The target is a tail assembly chaperone, or possibly one domain of it, with the sequence: MATRTATSKSPAAQAPDDKPFDFNLDAVKAEVESTPFRVHWNGRRFTFKHMQDLDSWELLAAADSGEANAVMGSLRLALGDEWEEFRKVPMPQYKLMPLFKAYQAHCGMDSGESSASSDS

The starting binder is a nanobody, numbered sequentially along its chain: QVQLQESGGGLVQAGGSLRLSCAASGSSFSLNNLGWYRQAPGKQRELLASITNTDITNYADSVKDRFTISRDNAKNTVYLQINSLKPEDTAVYYCNSAFNIGGLIIGQYWGQGTQVTVSS

Here is the predicted structure of the unmutated complex.
């Protein structure tokens, strides 16, 4: 009978796995350092996480309900604990689109990755 | 949901020019990356030109001196000016719109296409 070893009170730290693998996802790094996007709104500064750091699963789940929901979901994820304070005042449509466009631009969405190099 | 409609195709003599238009309906046009593609019978669809949501343009080598992409966000329209047309430019031309958050494509849409026929 194998004896189960209970390791109580261990920190959450875990030893690296040394088994073979075909792809090391943990070694993949962003090409540039993620700088936060800082927005002045309603008299104070709010800090958005860089878009490349947002949880892809949460974004895709939000997108199942449409692009508008994906936009709102991305703002919620980006602001984290500041989200509730950010949404306290109404956001007019004429401010939302420029905000999101500025956020995309800060994160480098247009850094040339849309080149014609995708021909067959 | 975004709907795209191309127009401006037709029959033109070699050496001539056409201006293709693609009108979009739906929200978020100014946030989208836009592109023009073409497909001749029996050939793969090829990317000709793209323009990002921050107006960075890219062109396929085969067309870069003859084609110009532009966008008018106020009219929700992307254009392709196609000059010095050759019989080999004969194809169906498609516009494409993609909404990205970070590196993720949240939505991608295609028009129905417009026929361009270049006579010798």
């Amino acid at each position: 009978m194998a004896t189960r070893t209970a390791t109580s009170k261990s920190p959450a730290a875990q030893a690296p796995d040394d088994k073979p693998f075909d792809f090391n996802l943990d070694a993949v790094k962003a090409e540039v350092e993620s700088t936060p996007f800082r927005v002045h709104w309603n008299g104070r500064r709010f800090t958005f996480k860089h878009m490349q750091d947002l949880d892809s699963w949460e974004l895709l789940a939000a997108a199942d309900s449409g692009e508008a929901n994906a936009v709102m979901g991305s703002l919620r994820l980006a602001l984290g604990d500041e989200w509730e304070e950010f949404r306290k005042v109404p956001m007019p449509q004429y401010k939302l689109m420029p905000l999101f466009k500025a956020y995309q631009a800060h994160c480098g969405m247009d850094s040339g990755e849309s080149s014609a190099s995708s021909d067959s | 949901q975004v709907q795209l409609q191309e127009s401006g195709g037709g029959l033109v003599q070699a050496g001539g020019s056409l201006r293709l238009s693609c009108a979009a309906s739906g929200s978020s046009f100014s946030l989208n990356n836009l592109g023009w593609y073409r497909q001749a019978p029996g050939k793969q669809r090829e990317l000709l030109a793209s323009i990002t949501n921050t107006d960075i343009t890219n062109y396929a080598d085969s067309v870069k001196d003859r084609f110009t992409i532009s966008r008018d966000n106020a009219k929700n329209t992307v254009y392709l000016q196609i000059n010095s047309l050759k019989p080999e430019d004969t194809a169906v031309y498609y516009c494409n719109s993609a909404f990205n958050i970070g590196g993720l494509i949240i939505g991608q849409y295609w028009g129905q296409g417009t026929q361009v026929t270049v006579s010798s």

All structures here are models, and the effects on binding are estimates drawn from them that await experimental testing.

If the binder receives alanine in place of Ile101, in CDR3, its complex with the target is predicted to form far less readily. The isoleucine lies against target residues Met51, Leu59, Ala70, Ser74 and Phe100, whereas the alanine variant cannot be placed reliably on the target. A methyl group probably leaves too much of this mainly hydrophobic site empty. The starting binder remains the parent sequence, the best so far and the basis for the next design.

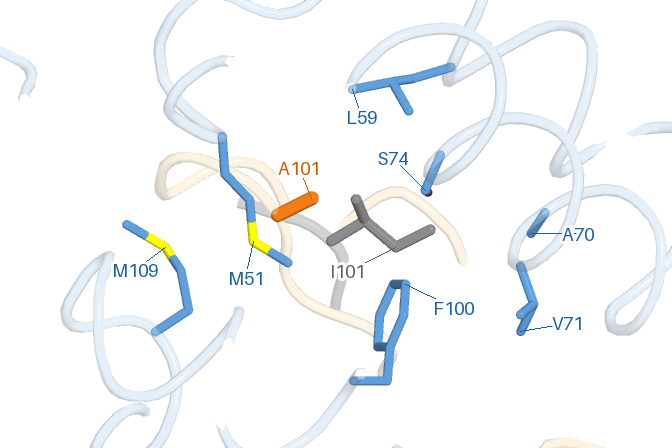
Alanine (orange) in place of Ile101 (gray), with target residues including Met51, Leu59 and Phe100 in blue. Here and below, any dashes link polar atoms that lie close in one sampled model; a bond that most other predictions lack is treated as absent in the text.

The variant with leucine in place of Ser28, in CDR1, gains predicted affinity. Serine only grazes the target's Glu67 and Met97, while leucine rests against both. Its larger, nonpolar side chain presumably reaches the methionine and the aliphatic stem of the glutamate more effectively. Leu28 enters the parent sequence.

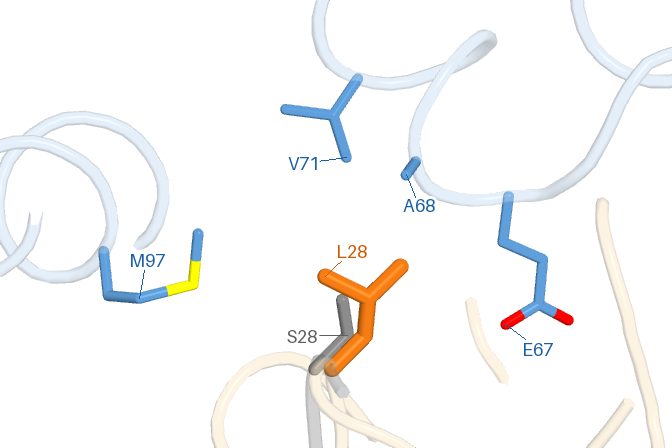
Leucine in place of Ser28, beside target Glu67, Ala68, Val71 and Met97.

What is modeled next is phenylalanine in place of Asn53, in CDR2, and it appears to leave binding essentially unaffected. The asparagine hydrogen-bonds to target Gln104 and makes a backbone hydrogen bond with Lys101. The ring instead lies against both residues and the target's Met109 and Asp110, while the binder shifts and its Gly102 gains a backbone hydrogen bond to Gln104. The gains and losses may roughly cancel, and the substitution is not carried forward.

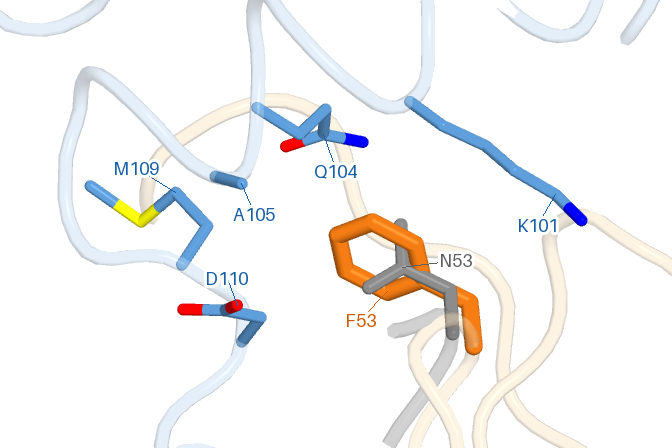
Phenylalanine in place of Asn53, with target Lys101, Gln104, Met109 and Asp110.

Introducing glycine in place of Ala98 together with leucine in place of Gly102 should make binding much weaker. In the parent's CDR3, Ala98 has no stable contact with the target, and Gly102 only brushes its Met51 and Met109. The variant has no dependable bound model. Added flexibility at 98 or added bulk at 102 could disturb the loop that presents Ile101, but their effects cannot be separated. Neither is kept.

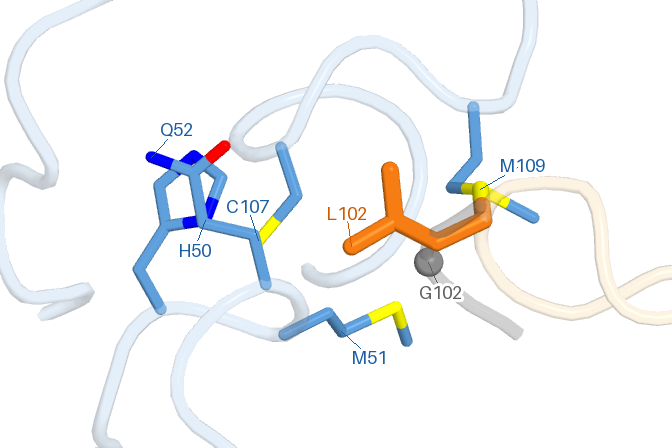
Leucine in place of Gly102, near target Met51, Gln52 and Met109.

When serine is put in place of Gly35, in CDR1, the predicted hold on the target persists about unchanged. Neither residue engages the target consistently. Elsewhere, binder Asn53 loses its backbone hydrogen bond with target Lys101, apparently at little cost. The parent sequence retains glycine.

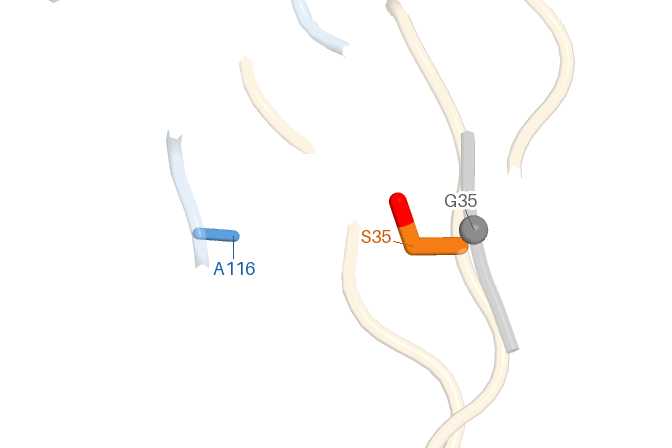
Serine in place of Gly35, with target Ala116.

If the binder takes threonine in place of Ser50, in CDR2, the complex is expected to form about as readily. In the parent, the serine hydrogen-bonds to target Ser118, whereas threonine merely skims Ser114. Both partners lie near the end of the target chain, where likely mobility could make a hydrogen bond worth little. Ser50 stays.

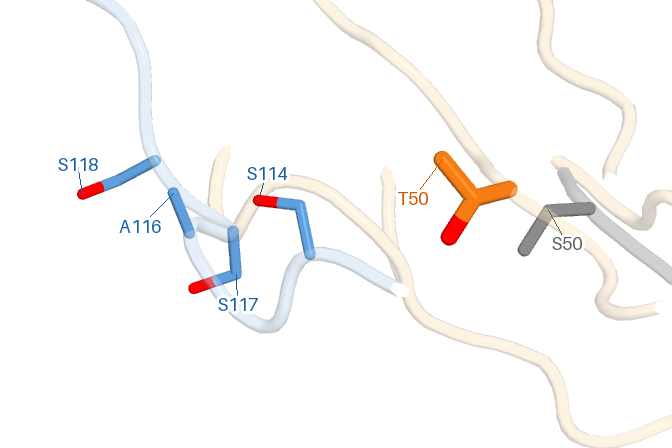
Threonine in place of Ser50, near target Ser114 and Ser118.

The variant carrying histidine in place of Asn33, in CDR1, loses predicted affinity. Both side chains rest against target Asp110, so the contacts do not explain the decline. The parent sequence keeps its asparagine.

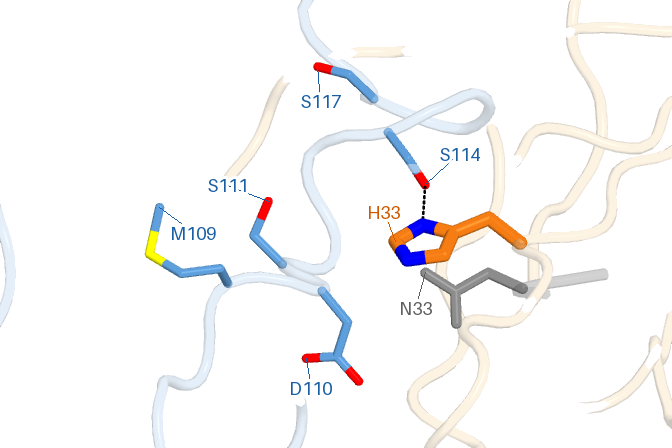
Histidine in place of Asn33, beside target Met109, Asp110 and Ser111.

The next design models tyrosine in place of Phe99, in CDR3, which appears to impair binding severely. Phenylalanine sits against the target's Glu67, Val71 and Phe100, but with tyrosine no trustworthy binding arrangement emerges. The two differ only by a hydroxyl, suggesting that this largely nonpolar site accommodates a polar extension of the ring poorly. Phe99 is retained.

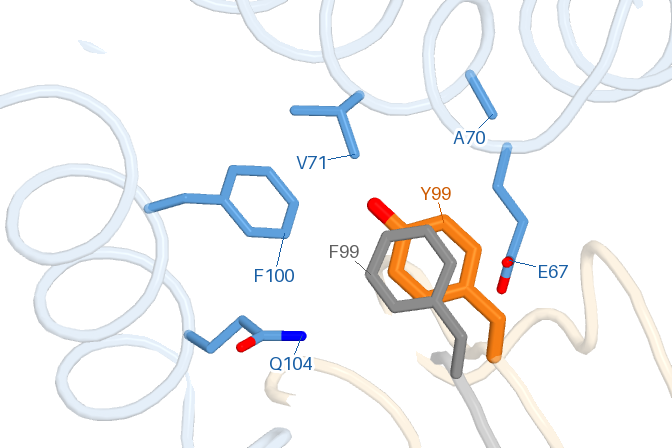
Tyrosine in place of Phe99, among target Glu67, Val71, Phe100 and Gln104.

Giving the binder histidine in place of Asn32, in CDR1, should make binding tighter. The asparagine has no lasting target contact, whereas histidine hydrogen-bonds to Glu67 of the target. Binder Leu28 also settles against target Ala68. The imidazole plausibly has the reach to donate a hydrogen bond to a carboxylate that the shorter amide misses. His32 joins Leu28 in the parent sequence.

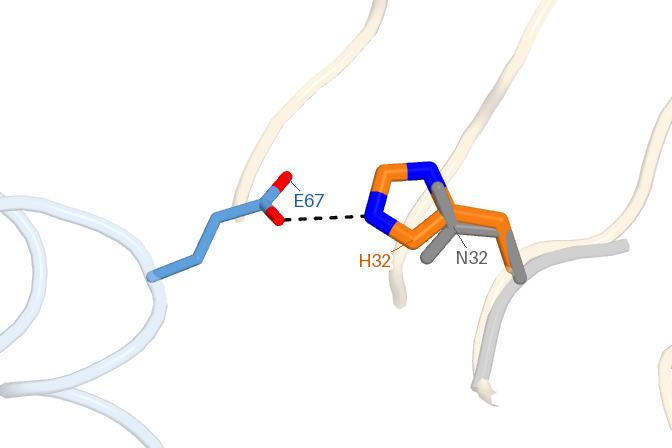
Histidine in place of Asn32, with target Glu67.

When proline in place of Asn53 is combined with glutamine in place of Gly103, in CDR3, modeled binding stays at about the same strength. Proline gives up the asparagine's hydrogen bonds with target Lys101 and Gln104 and its contact with Asp110, remaining only lightly in touch with Lys101 and Gln104. Position 103 grazes target Met109 with either residue, and binder Tyr109 ceases to lie against target Glu67. The hydrogen bonds at 53 thus seem dispensable, although compensation by the glutamine cannot be excluded. The parent sequence is unchanged.

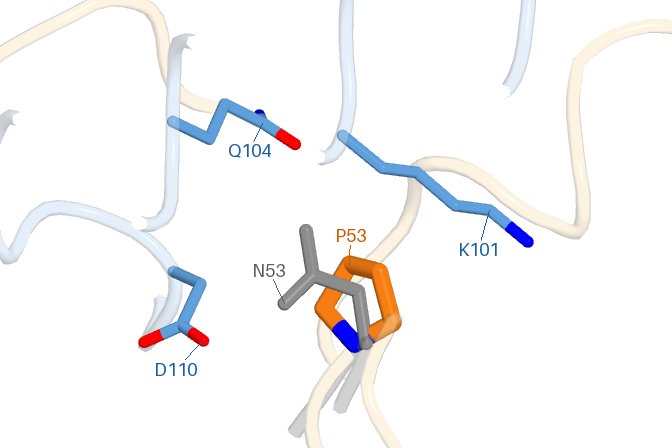
Proline in place of Asn53, near target Lys101, Gln104 and Asp110.

If the binder carries histidine in place of Leu28, the complex is predicted to form less readily. Leucine covers target Glu67, Ala68 and Met97, of which histidine retains only Met97. The binder shifts, and its Leu31 gains a backbone hydrogen bond to target Gln104. However, its Thr52 and Leu104 part from target Asp110 and Leu60, respectively, and its Asn53 loses the backbone bond with Lys101. Considered alongside serine, histidine suggests that this position needs nonpolar character as well as size. Leu28 remains.

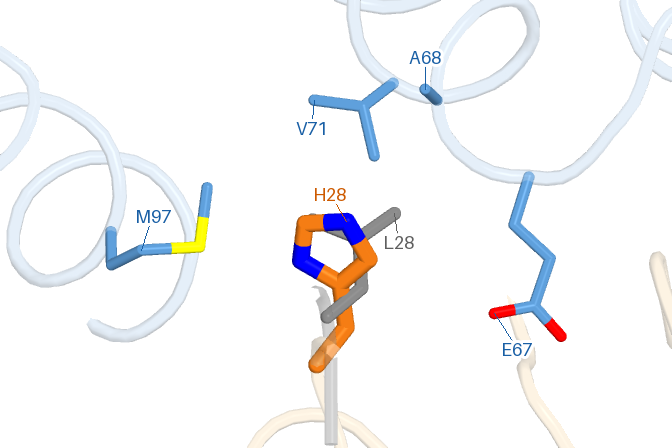
Histidine in place of Leu28, beside target Glu67, Ala68 and Met97.

The variant with tyrosine in place of Ile106, in CDR3, loses a great deal of predicted affinity. Isoleucine contacts target Ala63 and Glu67, while tyrosine lies over Leu59, Leu60 and Ala63. Meanwhile, binder Leu104 loses target Ser56 and Leu59, and binder Phe99 loses target Phe100. The large ring seems to win its own contacts by unseating its neighbors, and it is not adopted.

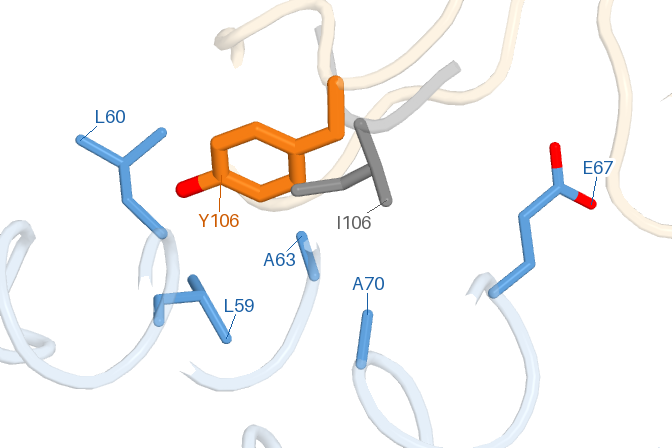
Tyrosine in place of Ile106, along target Leu59, Leu60, Ala63 and Glu67.

What is modeled in this case is phenylalanine in place of Asn53 together with aspartate in place of Thr54, and the pair appears to enhance binding. The ring exchanges the asparagine's hydrogen bonds for a surface formed by target Lys101, Gln104, Ala105 and Asp110. Aspartate gives up the threonine's hydrogen bond and packing with Asp110 and brings a like charge close to it, which would ordinarily be unfavorable. The contacts therefore do not readily explain the gain. Phenylalanine alone made little difference in an earlier parent lacking His32, and aspartate is not examined alone, so neither can take the credit. Both enter the parent sequence.

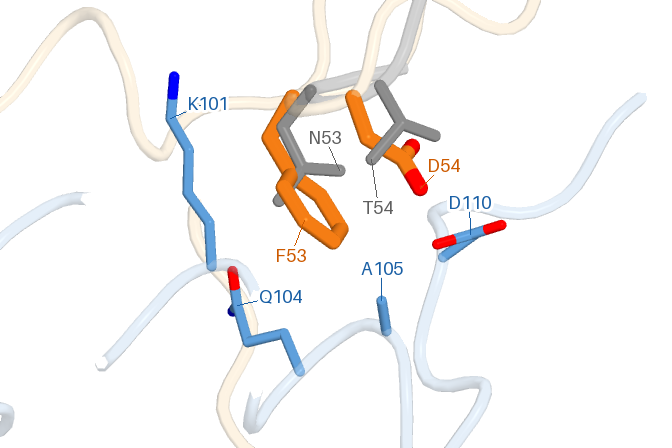
Phenylalanine and aspartate in place of Asn53 and Thr54, with target Lys101, Gln104, Ala105 and Asp110.

Introducing alanine in place of Tyr59, in CDR2, should make binding scarcely different. The binder moves somewhat, but neither residue is in steady contact with the target, which probably explains why so large a truncation is tolerated. The parent keeps Tyr59.

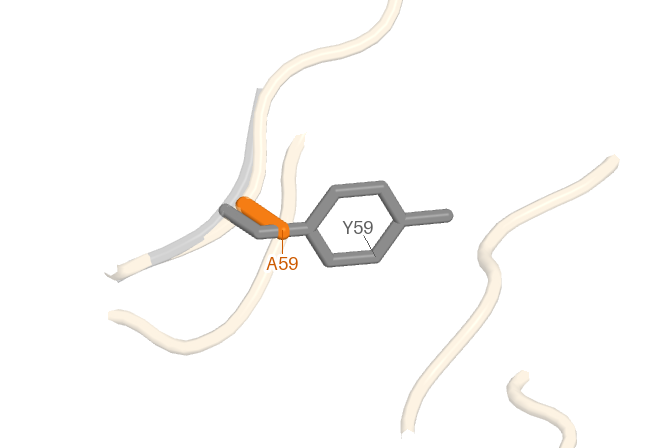
Alanine in place of Tyr59, with no target residue close enough to be drawn.

When tyrosine in place of Phe99 is applied to the present parent sequence, the predicted association weakens sharply. The ring keeps its contacts with target Glu67, Val71 and Phe100 and adds a hydrogen bond to Gln104, while binder Asn100 loses its backbone bond to that same glutamine. Binder His32 and Ile106 gain packing against target Glu67 and Ala70, respectively. The hydroxyl may compete with the loop's backbone for Gln104, though this only partly accounts for so large a decline. Tyrosine fares badly in both backgrounds, and Phe99 stays.

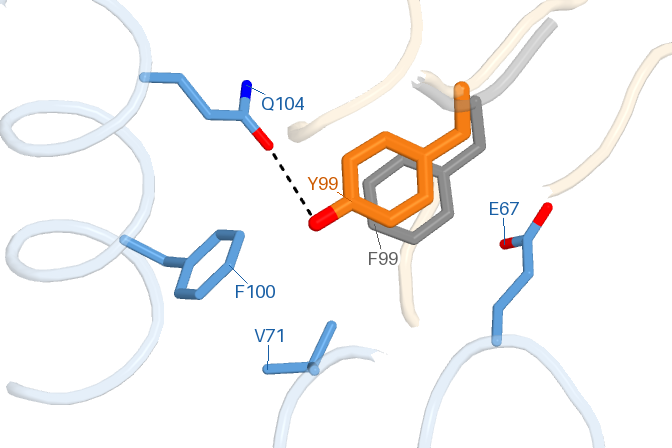
Tyrosine in place of Phe99, with target Glu67, Val71, Phe100 and Gln104.

If the binder has serine in place of Asn58, in CDR2, the complex should form about as readily. The asparagine's glancing contact with target Glu113 disappears and the binder shifts, but such a marginal contact probably contributes little. The substitution is not retained.

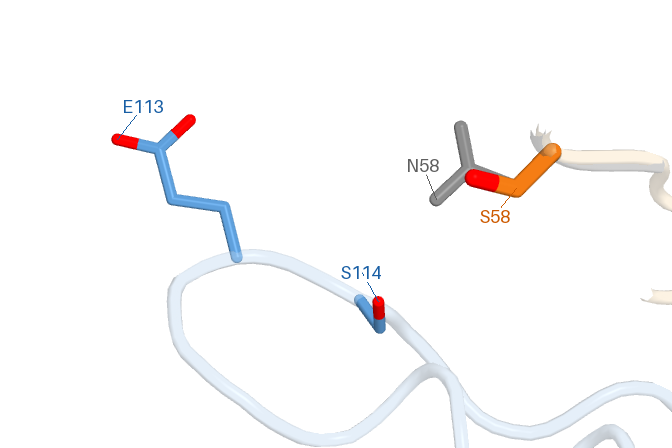
Serine in place of Asn58, near target Glu113 and Ser114.

The variant with isoleucine in place of Leu28 and arginine in place of Asn100 roughly keeps its predicted affinity. Isoleucine still rests on target Glu67 and Ala68, losing Met97 but gaining a backbone hydrogen bond with Glu67. Arginine preserves the CDR3 bond from position 100 to target Gln104, as befits a backbone interaction. The binder shifts, and its His32 comes to lie against Glu67 as its Tyr109 loses both packing and hydrogen bonding there. These exchanges appear to balance, and neither substitution is carried forward.

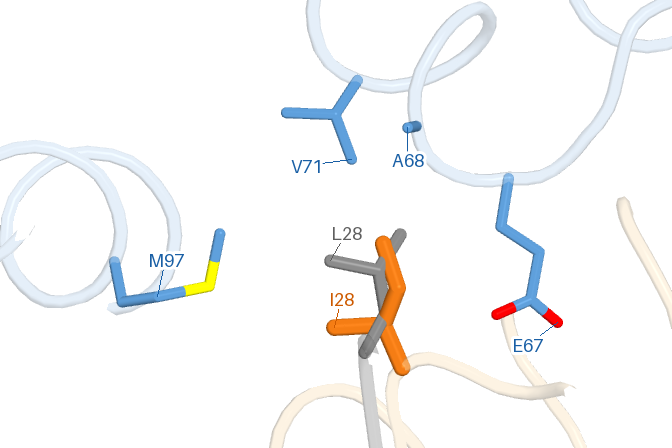
Isoleucine in place of Leu28, beside target Glu67, Ala68 and Met97.

The best design overall thus carries Leu28, His32, Phe53 and Asp54. It is predicted to bind far better than the starting nanobody, through a confidently modeled interface.

Its sequence is: QVQLQESGGGLVQAGGSLRLSCAASGSLFSLHNLGWYRQAPGKQRELLASITFDDITNYADSVKDRFTISRDNAKNTVYLQINSLKPEDTAVYYCNSAFNIGGLIIGQYWGQGTQVTVSS

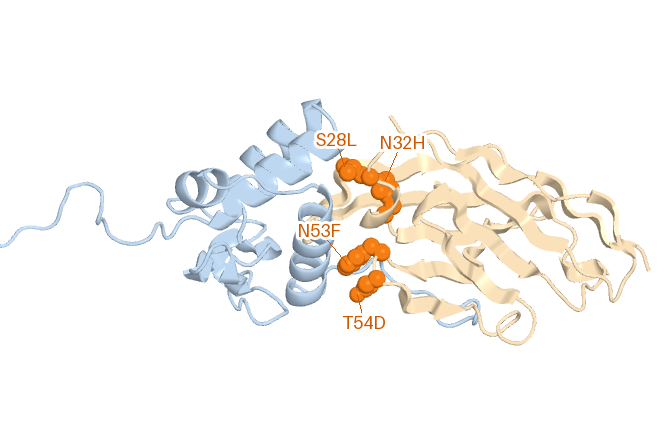
The final complex, with the target in pale blue, the binder in pale orange and side chains that differ from the start as orange spheres.

The predictions favor a binder that fits hydrophobic CDR3 side chains closely against the target's helices. Ile101 supplies aliphatic bulk near target Met51, Leu59 and Phe100, Phe99 lays a nonpolar ring against Val71 and Phe100, and Ile106 provides a compact group at Ala63. Binder Leu104 and Leu31 extend this surface, although neither is varied. In CDR1, the models favor a branched nonpolar residue at 28, toward target Ala68 and Met97, and a hydrogen-bonding histidine at 32 for target Glu67, which binder Tyr109 also engages. Target Gln104 is met by the backbone at binder position 100. In CDR2, Phe53 and Asp54 are favored as a pair, whereas the substitutions examined at 35, 50, 58 and 59 make little predicted difference.

The predictions argue against shrinking Ile101, putting tyrosine at 99 or 106, putting histidine at 28 or 33, and combining glycine at 98 with leucine at 102. Above all, they disfavor new contacts that come at the expense of the hydrophobic fit of CDR3.